User: A phenylalanine on a helix marks this site on the HPr family phosphocarrier protein of Eubacterium ventriosum. How does this nanobody meet it?

Target: MKIRFRSINAIEEFLDIVNSFSAEIDIKSKRTTVDGKSMMGIFSLDLSNPVEVTAIGNESEQVYEAISKYAA

Starting nanobody: QVQLQESGGGLVQPGGSLRLSCAASGFTSSDSMSYWVRQAPEKGLEWVSTITDKGGNTYYADSVKGRFTVSRDNAKNTLYLQMNSLKPEDAAQYYCAKIEFDPLGEVYKYRGQGTQVTVSS

Folding the sequences together gives this model.
Amino acid sequence: MKIRFRSINAIEEFLDIVNSFSAEIDIKSKRTTVDGKSMMGIFSLDLSNPVEVTAIGNESEQVYEAISKYAA
Amino acid sequence: QVQLQESGGGLVQPGGSLRLSCAASGFTSSDSMSYWVRQAPEKGLEWVSTITDKGGNTYYADSVKGRFTVSRDNAKNTLYLQMNSLKPEDAAQYYCAKIEFDPLGEVYKYRGQGTQVTVSS
């Protein structure tokens, strides 16, 4: 799923949402993949462009529904 | 137009304390967060701490929790990092940085020139 953050509040909300799930969350920007539950990981991304979120595990569909409001 | 300038680095003994400052100027948006990163010789950048500029929420790397405190003085547009119980592993060039969103949602990132922290017995 491609997403874009448009504010600091969106970043904080996203982190709260994904940390509520046990699924592993990867975020990819170009050749870089980071832990989507990590603020450090998010800071290393190119936030000027959409990034790709992958949820891994039984909760993946619930994760995609919960973050769909950030869809690019 | 935007500038970040770090100060307060120096030489300290293990167990000692330092307070880093980061003076910010030229910013026009309150939709931002400020953070500290550090780089030791022959290592990559390591994130240290973050504070959101509006809500004042703070976040820390596990390696510094309980020892470092990030804060902000909005009247002075200054970011601080209070570093206590310093260890040799904390020796690095410390940079302050900022992420800012404009009203159109465009992202701008800024980083200062850094200040050196040396910890030696």
């Amino acid at each position: 799923m491609k997403i874009r953050f448009r504010s600091i509040n969106a970043i904080e909300e996203f982190l709260d949402i994904v940390n509520s799930f046990s699924a592993e969350i990867d975020i990819k920007s170009k050749r870089t993949t980071v832990d989507g539950k990590s603020m450090m990981g998010i800071f290393s991304l190119d936030l000027s462009n959409p990034v790709e979120v992958t949820a891994i595990g039984n909760e993946s569909e619930q994760v995609y529904e919960a973050i769909s409001k950030y869809a690019a | 137009q935007v500038q970040l300038q770090e100060s307060g680095g120096g030489l300290v003994q293990p167990g000692g304390s330092l307070r880093l400052s980061c003076a910010a100027s030229g910013f026009t948006s309150s939709d931002s967060m400020s953070y500290w990163v550090r780089q030791a010789p022959e290592k990559g950048l390591e994130w240290v701490s973050t504070i959101t500029d509006k809500g004042g929420n703070t976040y820390y790397a596990d390696s510094v929790k309980g020892r470092f405190t990030v804060s902000r003085d909005n009247a002075k547009n200054t970011l601080y990092l209070q570093m206590n119980s310093l260890k040799p592993e904390d020796a690095a060039q410390y940079y302050c940085a900022k992420i800012e969103f404009d009203p159109l949602g465009e992202v701008y990132k800024y980083r200062g020139q850094g200040t050196q922290v040396t910890v030696s017995s």

Advisor: All structures and binding outcomes here are computed, and would take experiments to confirm. Numbering runs sequentially along each chain, not by an antibody scheme.

That phenylalanine is target F43, surrounded by binder M33, Y35, W47, T50 and I99. Binder D31 and F101 lie against the stretch around target I8, while binder N57 and Y59 hydrogen-bond to target E12.

User: Is the binder mutation M33->L favourable?

Advisor: Yes, it is predicted to be favourable, and this mutant becomes the current lead. Both side chains at this CDR1 position rest against target I8 and F43, but the less flexible leucine may fit that hydrophobic patch better. Binder E106 also gains a hydrogen bond to target S48.

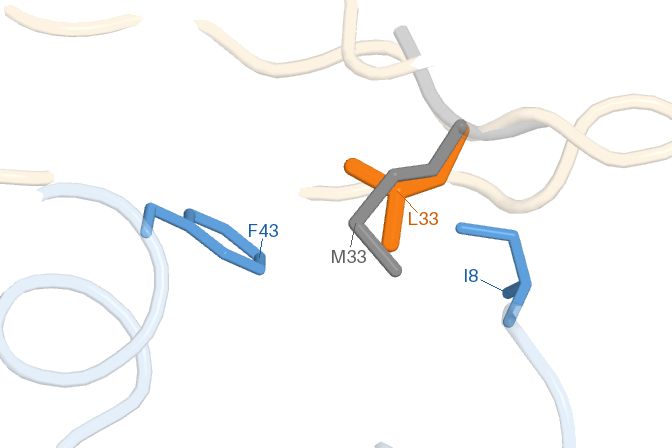
M33->L beside target I8 and F43, with the old side chain gray, the new one orange and target residues blue. Dashes in these pictures mark polar contacts in a single prediction; only those that persist from model to model count as bonds in the text.

User: Evaluate the effect of D31->W on affinity.

Advisor: Predicted affinity falls sharply. In CDR1, D31 touches target S7 and hydrogen-bonds to the backbone of I8. Tryptophan cannot accept that bond and may be too bulky, though the mutant has no reliable bound structure to inspect.

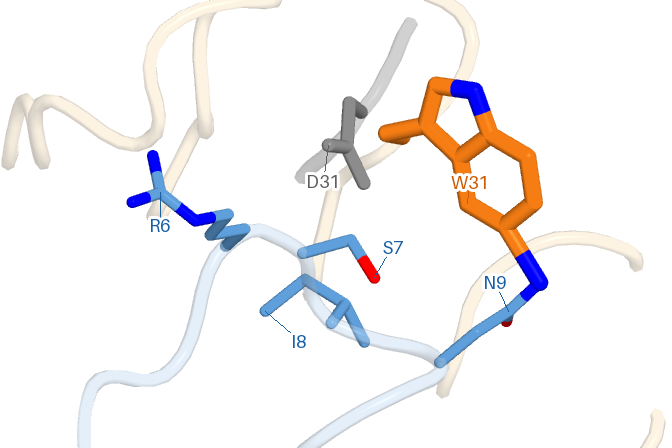
D31->W with target R6, S7, I8 and N9.

User: How would binding shift with S32->D?

Advisor: It is expected to weaken. This CDR1 residue only grazes target I8 before and after, so the contacts do not explain the loss.

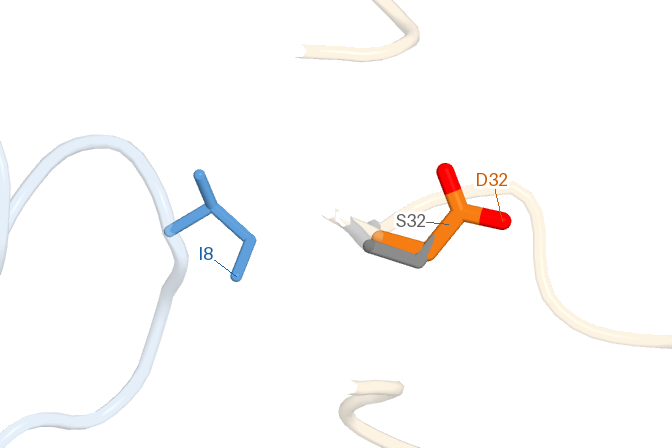
S32->D with target I8.

User: Does G55->D strengthen binding?

Advisor: Yes, modelled binding strengthens, and D55 joins the current lead. The CDR2 glycine has no lasting contact with the target, and the aspartate sits near target E12. Like charges normally repel, so the contacts leave this gain unexplained.

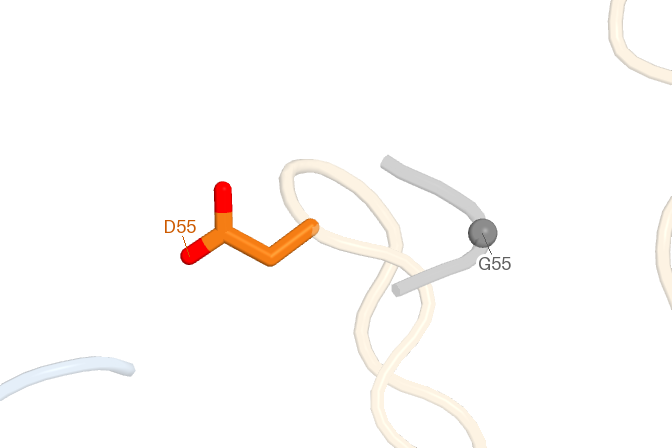
G55->D, with the old binder laid onto the new pose.

User: Is D31->W/T52->K/I99->A a favourable change?

Advisor: No, it is predicted to be very unfavourable, and the mutant cannot be placed with confidence. In the current lead, D31 bonds to the backbone of target I8, T52 in CDR2 meets target I8 and E12, and I99 in CDR3 meets target F43. D31->W is already damaging alone, so the cost of the other two is unclear.

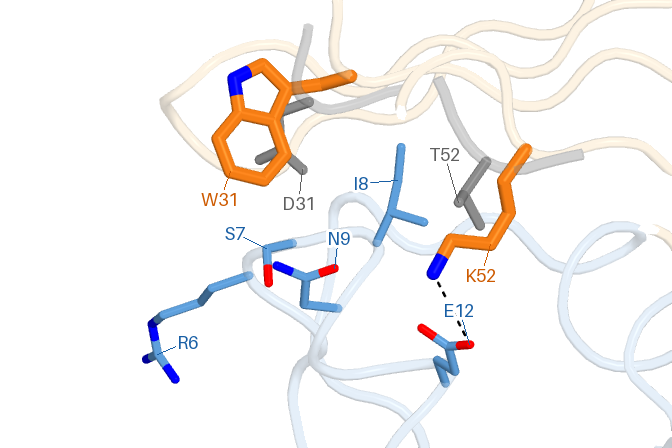
D31->W/T52->K with target R6, S7, I8, N9 and E12.

User: What does L33->M do to affinity?

Advisor: Computed affinity decreases. Methionine reaches the same target residues, I8 and F43, so this reversal supports the idea that leucine's shape suits them better.

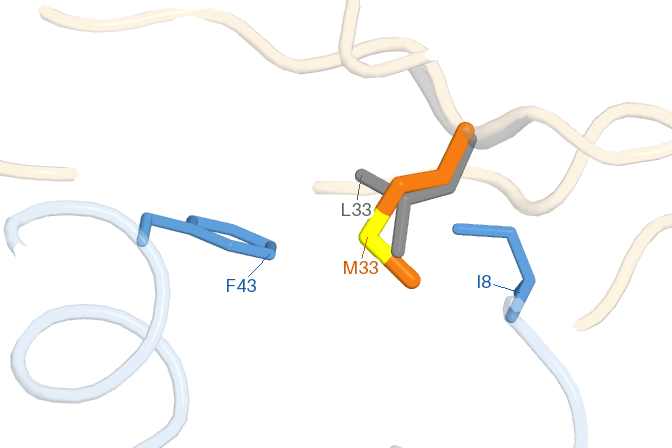
L33->M with target I8 and F43.

User: How would binding respond to S30->D?

Advisor: It is predicted to stay about the same, and the current lead keeps S30. Neither residue at this CDR1 position engages the target consistently, which may be why the added charge matters little.

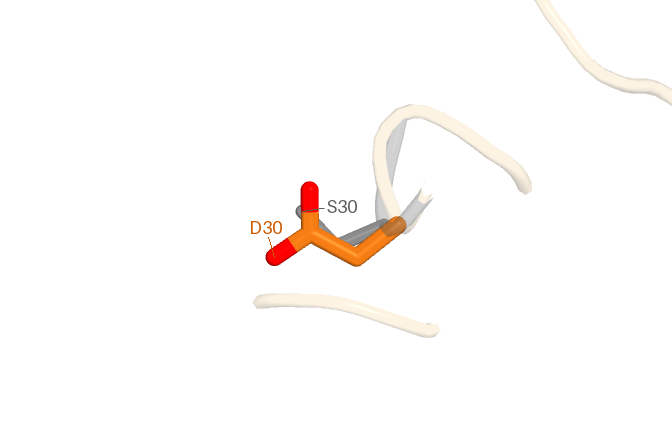
S30->D in close-up.

User: Does D31->L make binding stronger?

Advisor: No, predicted binding gets much weaker, with no dependable pose. Leucine is nearer aspartate's size than tryptophan is, yet its side chain also cannot bond to the backbone of target I8. That suggests polarity matters here, beyond size.

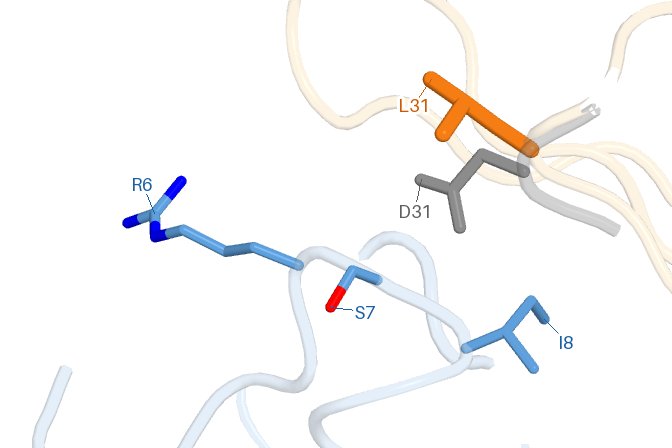
D31->L with target R6, S7 and I8.

User: Would K54->R/F101->I/K109->Q be favourable?

Advisor: It is neutral in the predictions and is not carried forward. Position 54 in CDR2 makes no stable contact either way. In CDR3, I101 keeps the contacts with target F5 through I8 but loses I11. Q109 keeps the backbone hydrogen bonds to target F43 and L45, and adds a backbone bond and packing with target L47.

Elsewhere, binder D31 gains packing against target I8 and binder W47 against target F43, while binder V107 loses its bond to target S48. Gains and losses may cancel.

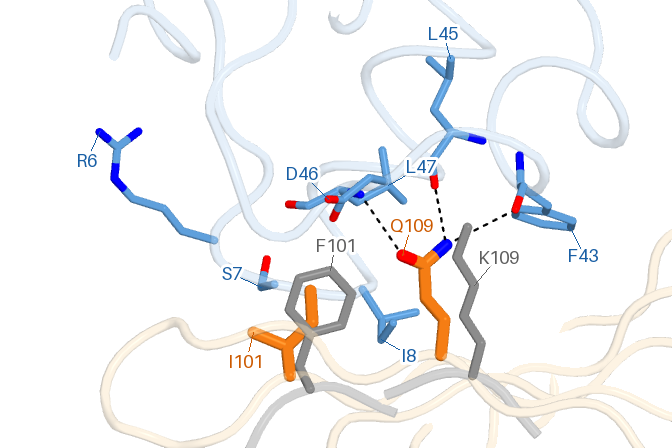
F101->I/K109->Q with target R6, S7, I8, F43, L45, D46 and L47.

User: Evaluate L33->Y for its effect on affinity.

Advisor: Modelled affinity decreases. Tyrosine keeps target F43 but leaves I8, reaching target L47 and bonding to the backbone of target L45 and L47. The pose shifts: binder Y35 loses target F43, binder V37 loses target M40, and binder W47 trades target M39 for S44. Binder T50 and T52 gain contacts with F43. The larger ring seems to gain its hydrogen bonds at the expense of the existing packing.

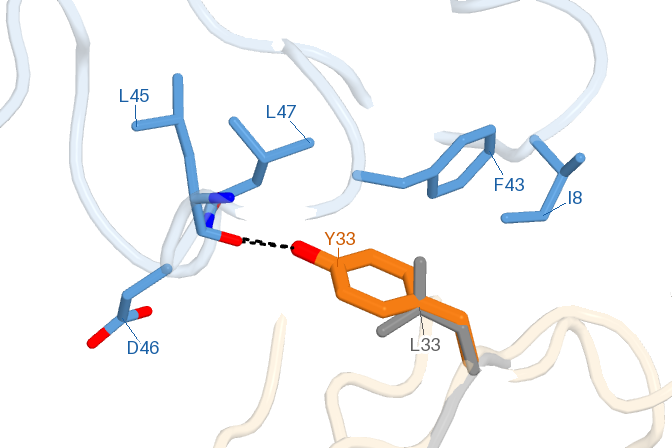
L33->Y with target I8, F43, L45 and L47, the old binder laid onto the new pose.

User: How would binding shift if the binder took on S32->W?

Advisor: It is expected to weaken greatly. Like serine, tryptophan only brushes target I8, so the contacts offer no explanation. Since aspartate also does worse, the shape of CDR1 may depend on a very small residue here.

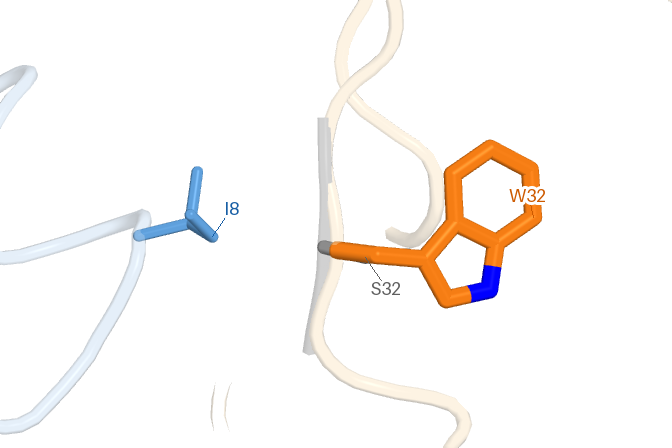
S32->W with target I8.

User: Does T52->A strengthen binding?

Advisor: No, computed binding gets weaker. Threonine sits against target I8 and E12, which alanine scarcely reaches, probably leaving a gap.

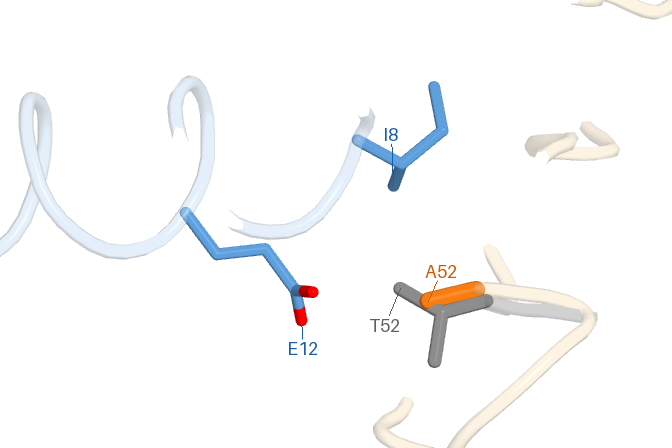
T52->A with target I8 and E12.

User: Is Y59->W favourable for binding?

Advisor: No, the prediction is strongly unfavourable. Tryptophan at this CDR2 position touches target E12 and M39 but loses tyrosine's hydrogen bond to E12. Binder T52 also loses target I8 and E12, and binder V107 its bond to target S48. A new salt bridge from binder E106 to target R4 apparently cannot compensate.

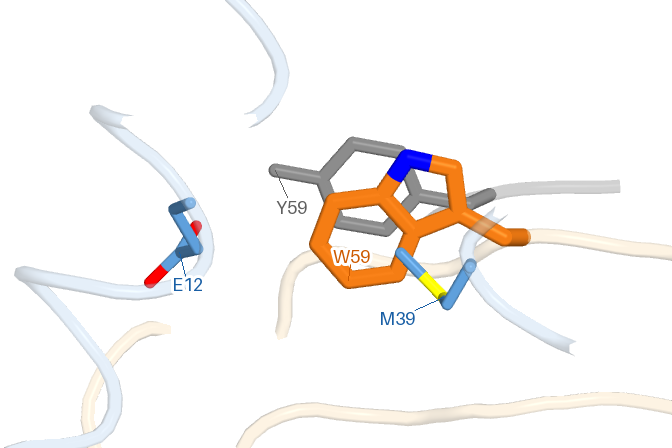
Y59->W with target E12 and M39.

User: What is the effect of L33->Y/N57->R/I99->W on affinity?

Advisor: Predicted affinity drops steeply, and no trustworthy complex emerges. L33 and I99 both touch target F43, so two larger rings may crowd it, while arginine replaces a CDR2 hydrogen-bond partner of target E12. Only L33->Y has a result on its own, so the loss cannot be apportioned.

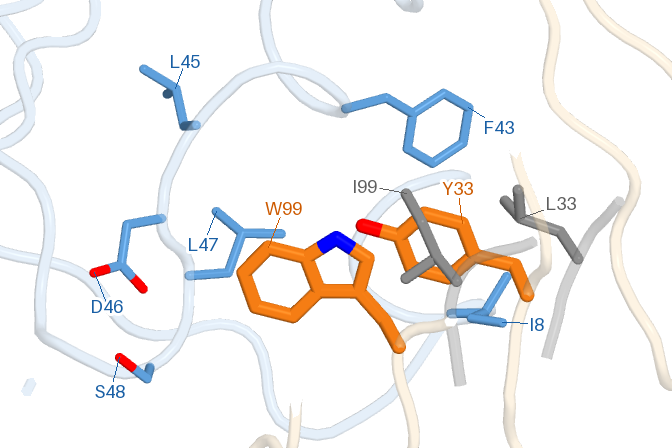
L33->Y/I99->W with target I8, F43 and L45 through S48.

User: How would binding change with D31->Y/Y35->W/N57->G?

Advisor: It is predicted to weaken greatly, leaving the bound arrangement uncertain. The original residues meet target S7 and I8, F43, and E12 respectively. Three parts of the interface change at once, and any could be responsible.

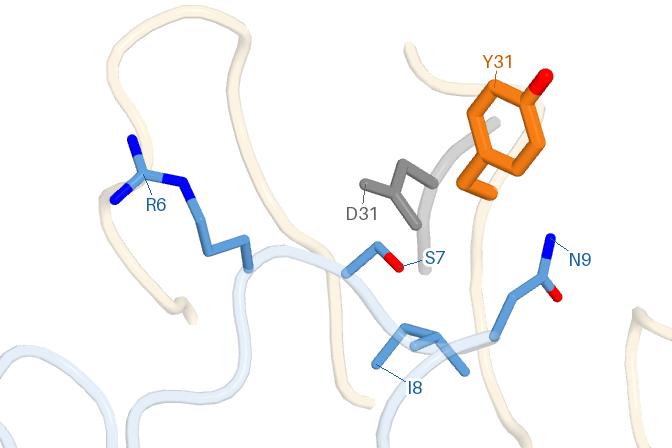
D31->Y with target R6, S7, I8 and N9.

User: Does D31->N/T52->H/Y59->R strengthen binding?

Advisor: No, modelled binding gets much weaker. N31 keeps aspartate's contacts, and H52 keeps target I8 and E12 while adding a hydrogen bond to target N9. R59 leaves target E12 and M39 for a salt bridge with target D16, and binder N57 also loses its bond to E12. Giving up both bonds to E12 is a plausible cause, though no mutation is isolated.

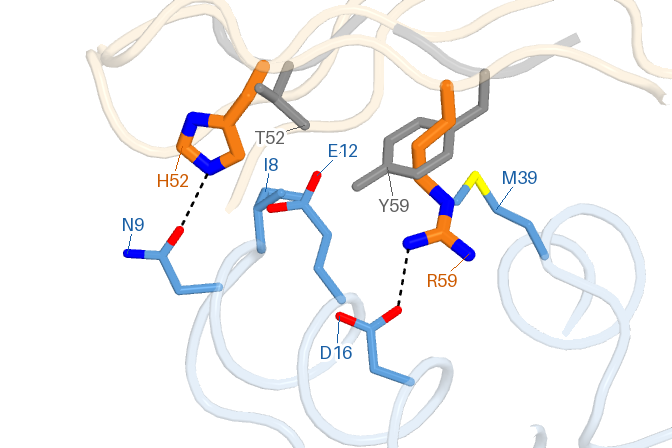
T52->H/Y59->R with target I8, N9, E12, D16 and M39.

User: Is S29->Y/I99->L/E106->T a favourable change?

Advisor: Yes, it is predicted to be favourable, and all three enter the current lead. Position 29 in CDR1 has no persistent contact before or after. In CDR3, L99 still rests against target F43, while T106 gives up the hydrogen bond to target S48 and only skims it and R4. Binder K109 gains a bond to the backbone of target S44. Leucine may fit F43 better, but no single mutation can take the credit.

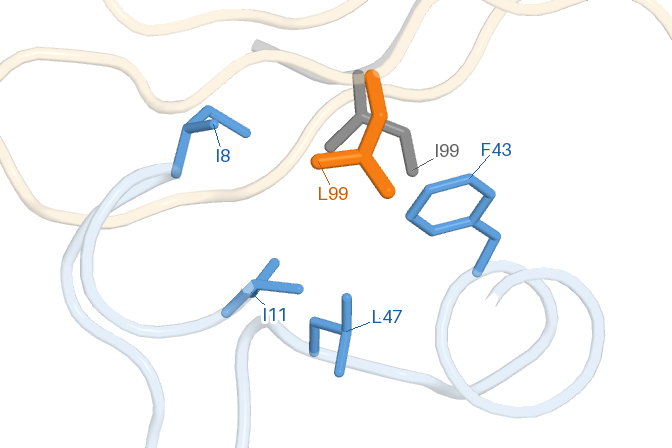
I99->L with target I8, I11, F43 and L47.

User: Evaluate the effect of S32->V/L33->W/T50->N.

Advisor: Computed affinity decreases sharply, with no convincing placement on the target. In the current lead, S32 grazes target I8, L33 touches I8 and F43, and T50 in CDR2 meets target M39. Extra bulk in CDR1 would fit the earlier losses there, but N50 may contribute too.

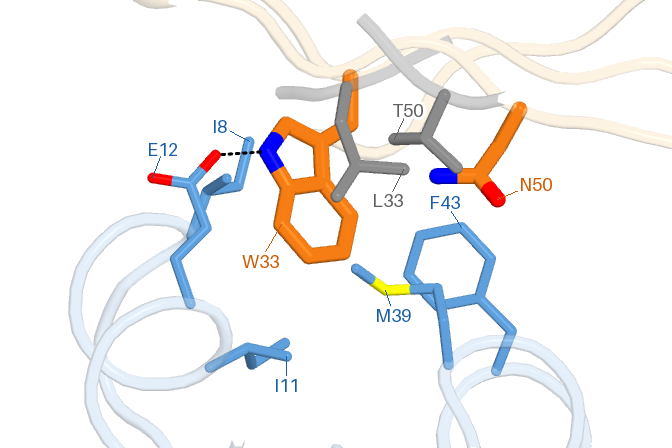
L33->W/T50->N with target I8, I11, E12, M39 and F43.

User: How would binding shift with D31->Y/L33->V/V107->W?

Advisor: It is expected to weaken greatly. Y31 loses target S7 and the backbone bond to I8, while V33 keeps I8 and F43. In CDR3, W107 retains target L47 and S48, spreads over F5, S7, I8 and I11, and bonds to the backbone of F5 and L47. However, binder F101 loses target F5 and I8, and binder T52 loses I8. Tryptophan may be displacing its neighbours, though the lost bond at position 31 could suffice.

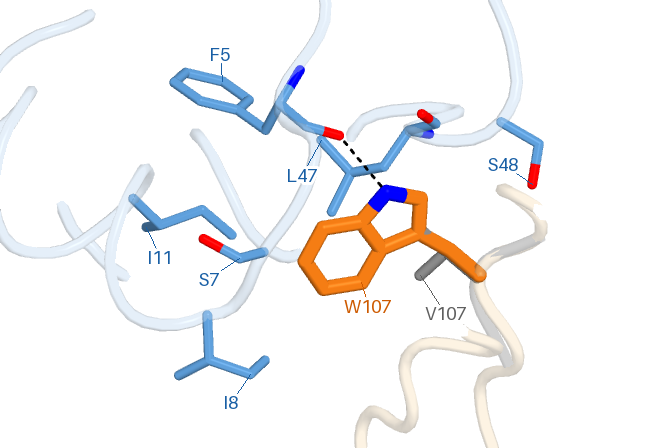
V107->W with target F5, S7, I8, I11, L47 and S48.

User: Which design ranks best overall?

Advisor: It is S29->Y/M33->L/G55->D/I99->L/E106->T, predicted to bind far better than the start, with moderate confidence in its interface.

Its sequence: QVQLQESGGGLVQPGGSLRLSCAASGFTYSDSLSYWVRQAPEKGLEWVSTITDKDGNTYYADSVKGRFTVSRDNAKNTLYLQMNSLKPEDAAQYYCAKLEFDPLGTVYKYRGQGTQVTVSS

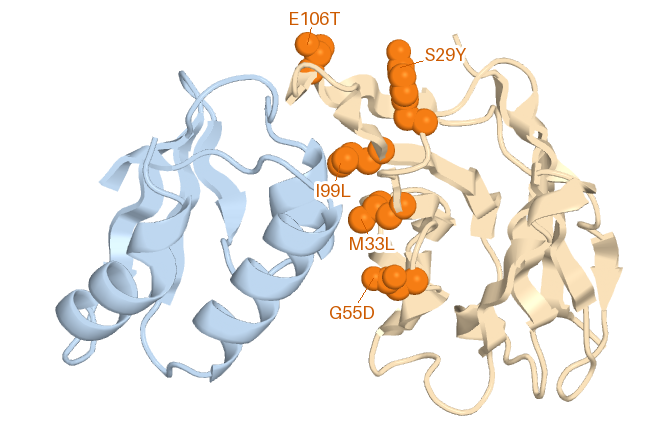
The whole final complex, with the target pale blue, the binder pale orange and side chains that differ from the start as orange spheres.

User: What does this target want from a binder?

Advisor: The predictions favour medium-sized hydrophobic side chains around target F43: leucine at binder position 33 and leucine or isoleucine at 99, alongside Y35. Binder framework residues V37, L45 and W47 cover target M40, and binder W47 and T50 meet target M39. Binder F101 covers target F5 through I8, and binder V107 meets target L47.

Around that core, they favour well-placed polar groups: binder D31 for the backbone of target I8, binder N57 and Y59 for target E12 with T52 packed alongside, and binder K109 for the target backbone from F43 to L45. Isoleucine at 101 and glutamine at 109 appear tolerated in combination.

They disfavour hydrophobic residues at binder position 31, larger replacements for S32, an aromatic ring at 33, trimming T52 to alanine, and mutations that give up the hydrogen bonds to target E12, even when new contacts form elsewhere.